# Side-chain swaps in a nanobody against ribosomal protein bS20

The target is bS20, a protein of the bacterial small ribosomal subunit. The nanobody is modelled against a largely helical site that mixes hydrophobic and polar side chains.

Target sequence: MANTKSALKRAKIAERNRLRNKSYKSAVKTLMKKYFAAVDTYAANPTAEQKQEVLKHMSEAYSKIDKAVKRGVLHPNNGARKKSKLAQRLKANSQPAAAVQ

Starting nanobody: EVQLLESGGGEVQPGGSLRLSCAASGFSLYFGLNSWYRQAPGKQREWVSTIEITEPPKYAESVKGRFTISRDNAKNTLYLQMSSLRAEDTAVYYCATRDNRDGPYLSGGGYDYWGQGTLVTVKP

Predicted structure:
Amino acid sequence: MANTKSALKRAKIAERNRLRNKSYKSAVKTLMKKYFAAVDTYAANPTAEQKQEVLKHMSEAYSKIDKAVKRGVLHPNNGARKKSKLAQRLKANSQPAAAVQ
Amino acid sequence: EVQLLESGGGEVQPGGSLRLSCAASGFSLYFGLNSWYRQAPGKQREWVSTIEITEPPKYAESVKGRFTISRDNAKNTLYLQMSSLRAEDTAVYYCATRDNRDGPYLSGGGYDYWGQGTLVTVKP
């Protein structure tokens, strides 16, 4: 039933892969949370500095989502949905168009 | 190396339409502050329109309702759809961009990259 070396090797490889995939997913979740917090701060106090922070966090989240998709950790459709959620959250907090400069 | 290449200029009758394109390479327009400017002969360069992802598009009063700015993320291309063209719209049109993630002290008129321009002539 249990083969000693072969079963152990497969179990070690499976656990290593599970942890790596979990690490990517956790990083994406963390970066998205940082972005959402930055958007909330920007909506409450829309300054040029806070806009920059929103865009930096957004770029970091986009990059990590893309890497997770490339790695096979996220399906491409799931990655696209996450990016759309980030973009929609920023759009929902945008101010109406002001007078033309 | 960042490059911006405008196209779509030409001659048009009053009331006509043109679409200008600005293809970007070496820089993603998605996170950019992206604008069109124009310069008529003997005049100063003037702002026309701006698009960036944090706010709705903005337009100079002289073009509002006639021009529409847009961005195609897949093609990394900025557009200016011009309609109801008038003789006073005759100018060289330039696209300009900067990374909107750069420091908080970049001015609203400070752009790092400019195209070479495309001429729009509206016949009298």
């Amino acid at each position: 039933m249990a083969n000693t070396k072969s079963a152990l090797k497969r179990a070690k490889i499976a656990e290593r892969n599970r942890l790596r995939n979990k690490s990517y997913k956790s990083a994406v979740k963390t970066l998205m949370k940082k972005y959402f917090a930055a958007v909330d701060t920007y909506a409450a106090n829309p300054t040029a500095e806070q806009k920059q922070e929103v865009l930096k966090h957004m770029s970091e989240a986009y990059s990590k989502i893309d890497k997770a998709v490339k790695r096979g950790v996220l399906h491409p459709n799931n990655g696209a949905r996450k990016k759309s959620k980030l973009a929609q959250r920023l759009k929902a907090n945008s101010q109406p168009a002001a007078a033309v400069q | 190396e960042v490059q911006l290449l405008e196209s779509g200029g030409g001659e048009v009758q009053p009331g006509g339409s043109l679409r200008l394109s600005c293809a970007a390479s070496g820089f993603s327009l998605y996170f950019g502050l992206n604008s069109w400017y124009r310069q008529a002969p003997g005049k100063q360069r003037e702002w026309v329109s701006t698009i960036e992802i944090t706010e709705p598009p903005k337009y100079a009063e002289s073009v509002k309702g006639r021009f529409t700015i847009s961005r195609d993320n897949a093609k990394n291309t900025l557009y200016l759809q011009m309609s109801s063209l008038r003789a006073e719209d005759t100018a060289v049109y330039y696209c300009a961009t900067r990374d909107n993630r750069d420091g908080p002290y970049l001015s609203g008129g400070g752009y790092d990259y400019w195209g070479q321009g495309t001429l729009v002539t509206v016949k009298p």

Numbering runs sequentially along each chain. Initially, the binder's CDR1 loop meets target M58, S59 and Y62, CDR2 reaches target residues including K51, L55 and L90, and CDR3 meets target Q52, L55 and S59.

All structures and effects on binding here are computed rather than measured. Each mutant is compared with the parent, the best design so far, which only an improvement replaces.

## S28N

Problem: Is the effect of S28N on predicted affinity positive, negative or null?

Solution: Null. Neither serine nor asparagine makes a lasting target contact at this CDR1 position.

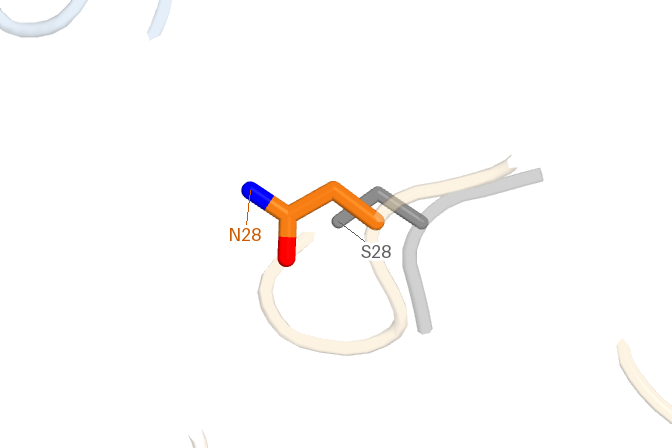
S28N, with no target residue near enough to draw; close-ups show old side chains in gray, new ones in orange and target residues in blue. Here and below, any dashes link polar atoms that lie close in one sampled model; the description keeps to bonds found in a majority of the models.

## T54S

Problem: Does T54S help predicted binding, hurt it or leave it alone?

Solution: It hurts greatly. In CDR2, T54 rests against target K51 and L55, hydrogen-bonds to K51 and makes a backbone hydrogen bond with S94. The mutant cannot be placed reliably. Serine keeps the hydroxyl, so the missing methyl group probably matters.

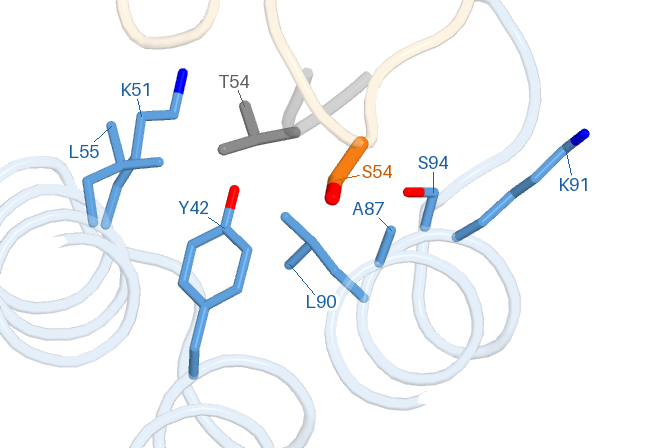
T54S overlaid on the parent's pose, near target K51, L55 and S94.

## I53M

Problem: What consequence does I53M have for modelled binding?

Solution: It becomes much weaker. I53 in CDR2 nestles against target L55, M58 and L90, whereas the mutant has no convincing pose. Methionine is also hydrophobic, suggesting that a compact, branched shape counts.

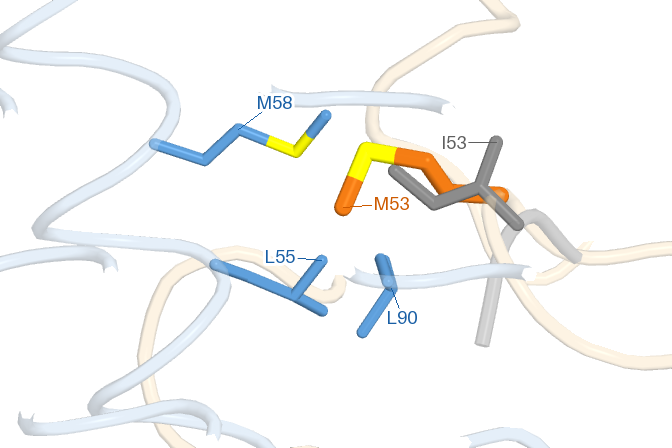
I53M overlaid on the parent's pose, near target L55, M58 and L90.

## P104N

Problem: Is the nanobody expected to bind better with P104N?

Solution: No, worse, and its placement becomes uncertain. P104 only grazes target A48 and Q52, so contacts explain little. Proline's rigidity may support CDR3.

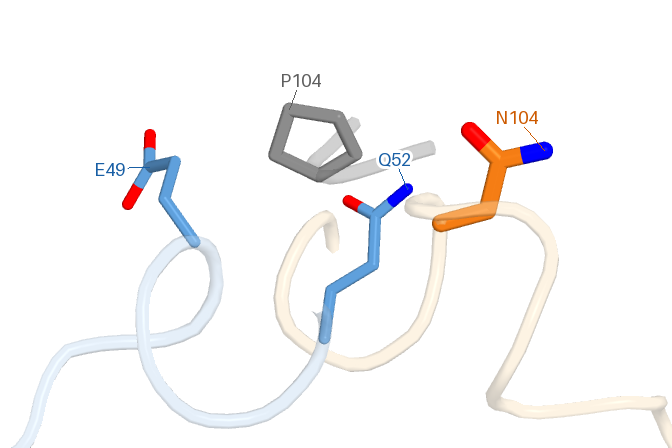
P104N overlaid on the parent's pose, near target E49 and Q52.

## R101V

Problem: How would you characterise predicted binding with R101V?

Solution: Severely impaired. R101 in CDR3 lies against target L55 and S59 and hydrogen-bonds to S59. Valine lacks that reach and polar tip, which may explain why no dependable pose emerges.

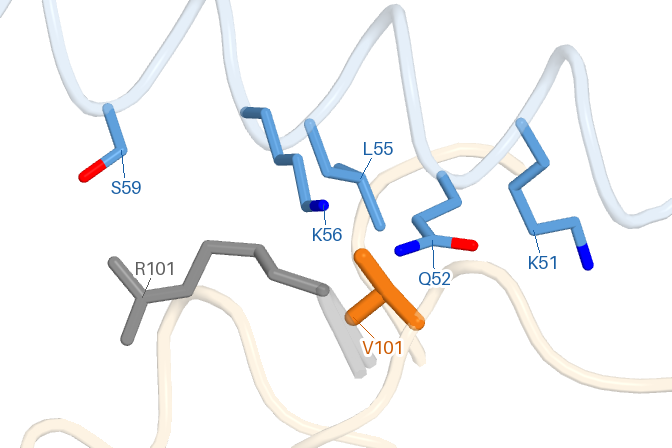
R101V overlaid on the parent's pose, near target L55 and S59.

## Y30I

Problem: Is the computed effect of Y30I on affinity positive, negative or null?

Solution: Strongly positive, and this mutant becomes the parent. In CDR1, isoleucine gives up tyrosine's hydrogen bond to target Y62, keeps the packing against M58 and Y62, and adds A87. A smaller aliphatic group seems to suit this patch.

CDR2 contacts shift too. Binder I53 trades target L55 and M58 for A87, while binder T54 gains target Y42 and L90 but loses its hydrogen bond to K51.

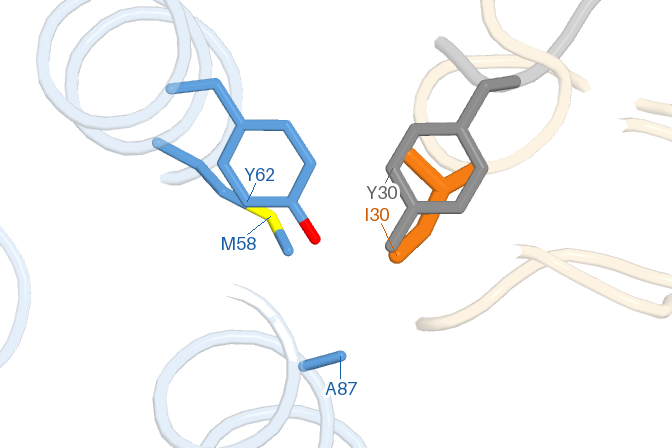
Y30I beside target M58, Y62 and A87.

## R101N

Problem: Would you rate R101N helpful, harmful or neutral for predicted binding?

Solution: Very harmful, leaving no trustworthy pose. The parent's R101 contacts target L55 and S59 and makes a backbone hydrogen bond with Q52. Asparagine can form hydrogen bonds but is probably too short to substitute.

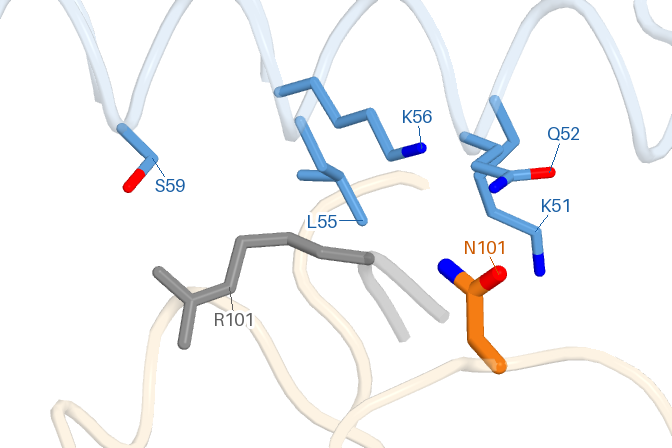
R101N overlaid on the parent's pose, near target Q52, L55 and S59.

## R101S

Problem: What does R101S do to modelled binding?

Solution: It weakens it sharply, and the binder's position is unresolved. Serine's hydroxyl apparently cannot replace a long chain that both lies along target L55 and bonds to S59.

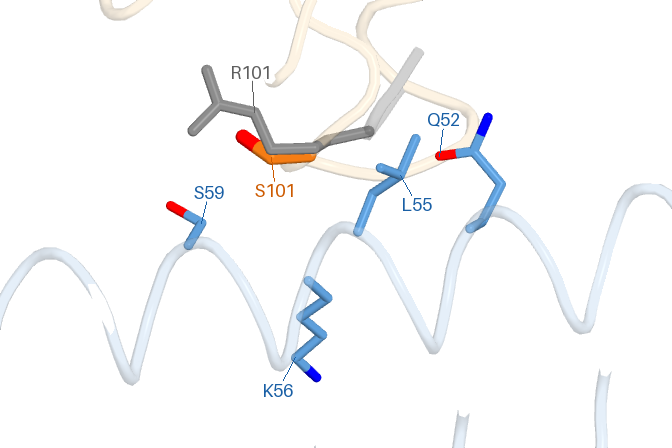
R101S beside target Q52, L55, K56 and S59.

## T54Q

Problem: Is binding predicted to be better with T54Q?

Solution: No, far worse. Glutamine keeps threonine's contacts with target Y42 and L90 but exchanges K51 for S94. Elsewhere, the binder gains a salt bridge and a backbone hydrogen bond to target K51, yet loses packing against A87 and Q95. A polar amide may be poorly suited beside Y42 and L90.

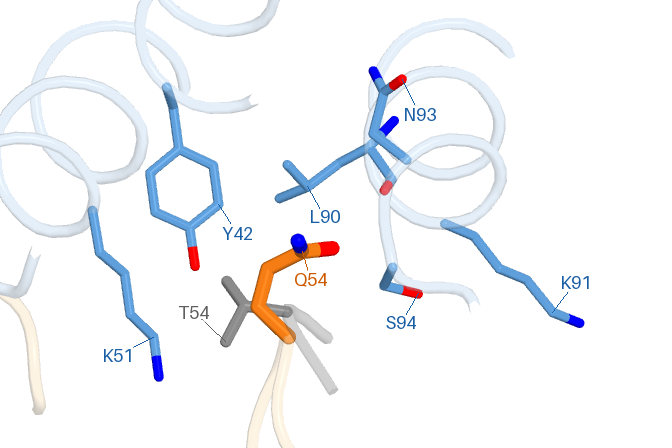
T54Q beside target Y42, K51, L90 and S94.

## N100L

Problem: How would you describe the computed binding outcome of N100L?

Solution: Improved, so the swap is carried forward. Both side chains touch target L55 from CDR3, but leucine is plausibly the better hydrophobic partner. Binder I53 and R101 also gain contacts with target K91 and K56, respectively, and binder T54 regains its hydrogen bond to target K51.

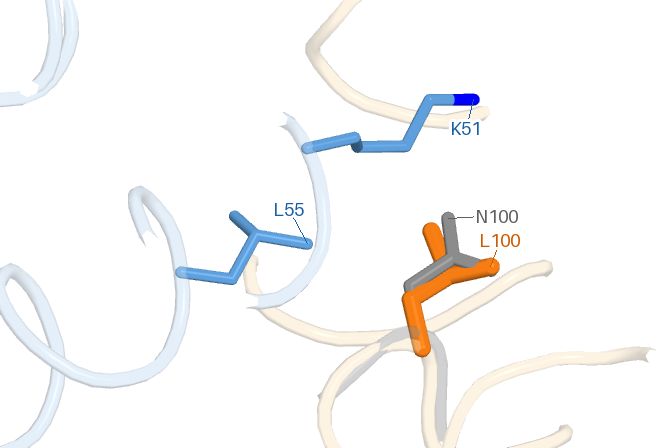
N100L beside target K51 and L55.

## F31L

Problem: Does F31L have a positive, negative or null effect on expected affinity?

Solution: Essentially null, so F31 stays. At this CDR1 position, leucine keeps target M58 and S59 and exchanges Y62 for L55, while binder I53 loses target A87. The gain may offset the losses.

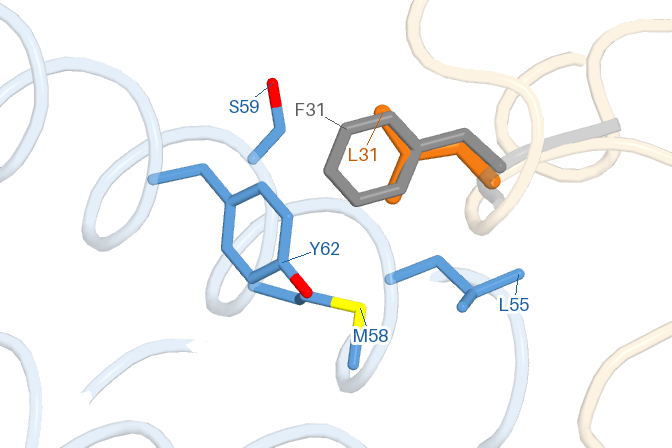
F31L beside target L55, M58, S59 and Y62.

## I53R + T54I + L100Y

Problem: Does I53R + T54I + L100Y help, hurt or preserve predicted binding?

Solution: It hurts badly, and no credible complex emerges. In the parent, I53 touches target A87, L90 and K91, T54 hydrogen-bonds to target K51, and L100 touches target L55. Arginine might repel K91, isoleucine lacks threonine's hydroxyl, and tyrosine adds bulk, but no single swap can be blamed.

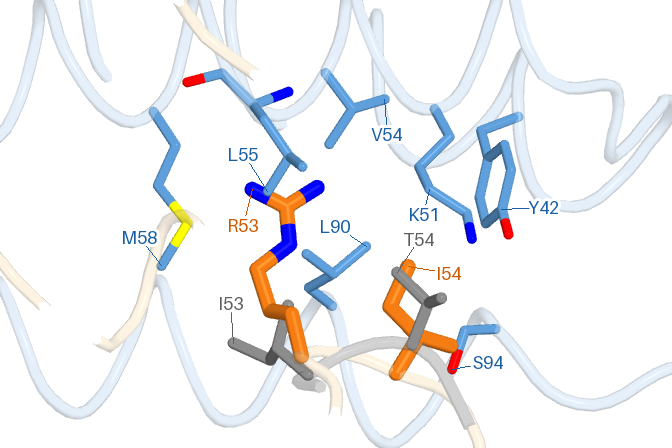
I53R + T54I overlaid on the parent's pose, near target Y42, K51, L55 and L90.

## I53V + T54F + D102K

Problem: What consequence does I53V + T54F + D102K have for computed binding?

Solution: It becomes stronger, and all three swaps enter the parent. F54 loses threonine's hydrogen bonds but keeps target Y42, K51 and L90 and adds the hydrophobic V54 and L55. Binder V53 retains only target L90. Binder D102 merely brushed target Q52, and K102 has no persistent partner.

Binder E52 loses its salt bridge to target K51, and binder L100 leaves target L55 while taking over from R101 in backbone bonding to target Q52. The ring's packing may outweigh the losses, though this mutant alone cannot assign credit.

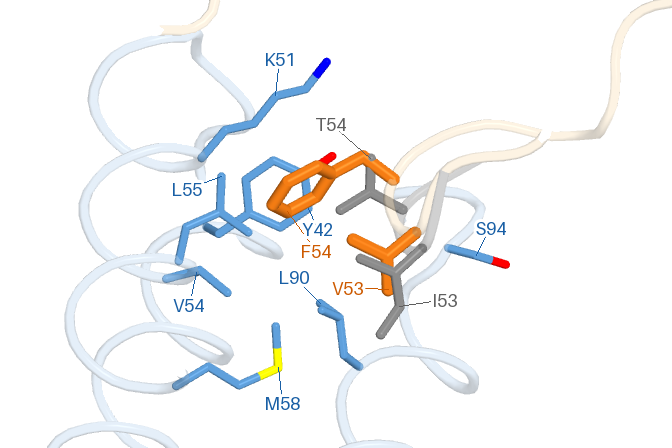
I53V + T54F beside target Y42, K51, V54, L55 and L90.

## F54T

Problem: Is the nanobody predicted to bind better with F54T?

Solution: No, much worse. Threonine loses target Y42, V54 and L55. It restores a hydrogen bond to target K51, whose salt bridge switches from binder E55 to E52. This reversal isolates phenylalanine's importance in this parent and suggests that filling the hydrophobic patch outweighs the hydrogen bond.

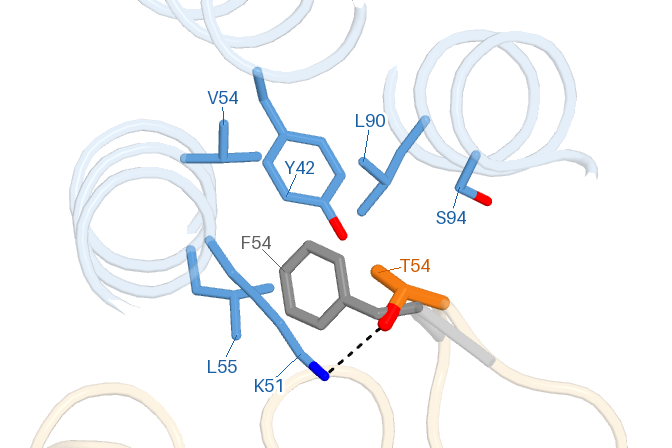
F54T beside target Y42, K51, V54, L55 and L90.

## S28N

Problem: How does predicted binding fare with S28N in this parent?

Solution: It is about unchanged. Either side chain only skims target Y62, consistent with a peripheral position.

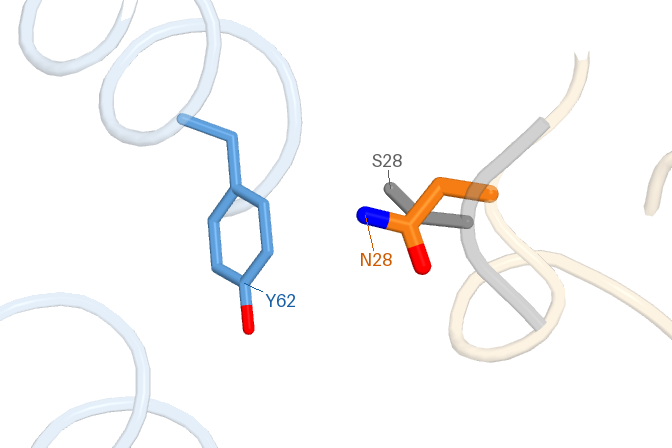
S28N beside target Y62.

## L100S

Problem: Is the effect of L100S on modelled affinity positive, negative or null?

Solution: Negative. The backbone hydrogen bond to target Q52 survives, and binder R101 gains packing against target L55, so the contacts do not explain the decline. Still, leucine outperforms both polar residues tried singly here, hinting that hydrophobicity helps.

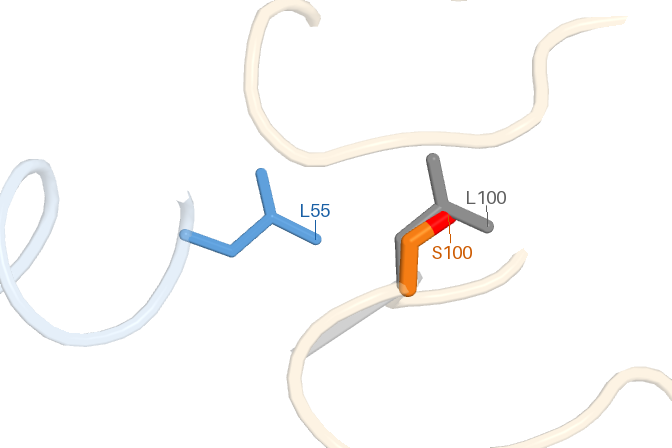
L100S beside target L55.

## F31L

Problem: In this parent, is F31L helpful, harmful or neutral for predicted binding?

Solution: Harmful. Leucine again keeps target M58 and S59 and loses Y62, but this time does not pick up L55. Added packing by binder L100 and R101 apparently fails to compensate. A swap tolerated in one parent can be costly in another.

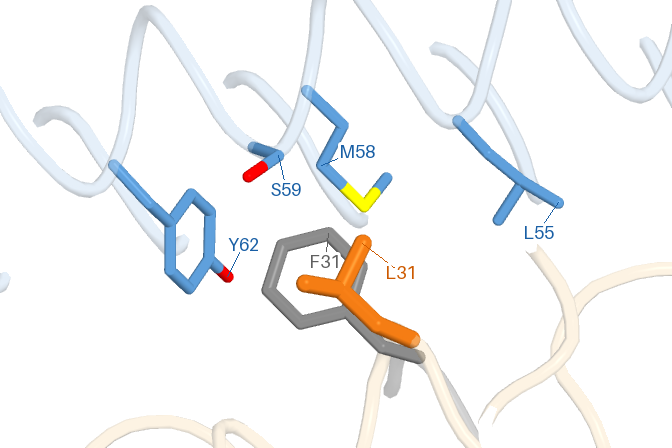
F31L beside target L55, M58, S59 and Y62.

## What the target wants

The best design carries Y30I + I53V + T54F + N100L + D102K. It has a confidently modelled interface and is predicted to bind far better than the start.

Final nanobody: EVQLLESGGGEVQPGGSLRLSCAASGFSLIFGLNSWYRQAPGKQREWVSTIEVFEPPKYAESVKGRFTISRDNAKNTLYLQMSSLRAEDTAVYYCATRDLRKGPYLSGGGYDYWGQGTLVTVKP

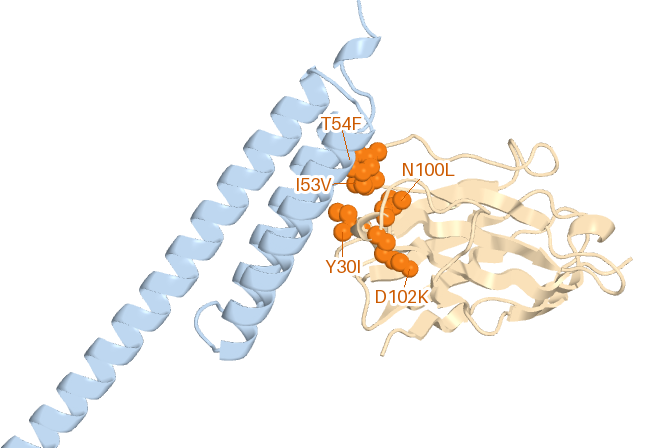
The final complex, with the target pale blue, the binder pale orange and side chains that differ from the start as orange spheres.

The predictions favor hydrophobic side chains fitted to the target's helices. Binder position 30 suits isoleucine against target M58, Y62 and A87, with phenylalanine beside it at 31. Binder position 54 suits phenylalanine against target Y42, K51, V54, L55 and L90, with a compact, branched residue at 53. In CDR3, they favor leucine at 100, proline at 104 and arginine at 101, which hydrogen-bonds to target S59.

They argue against shortening binder R101, placing methionine at 53, or using polar residues at 54 and 100. At binder positions 30 and 54, a good nonpolar fit appears to be worth more than a hydrogen bond.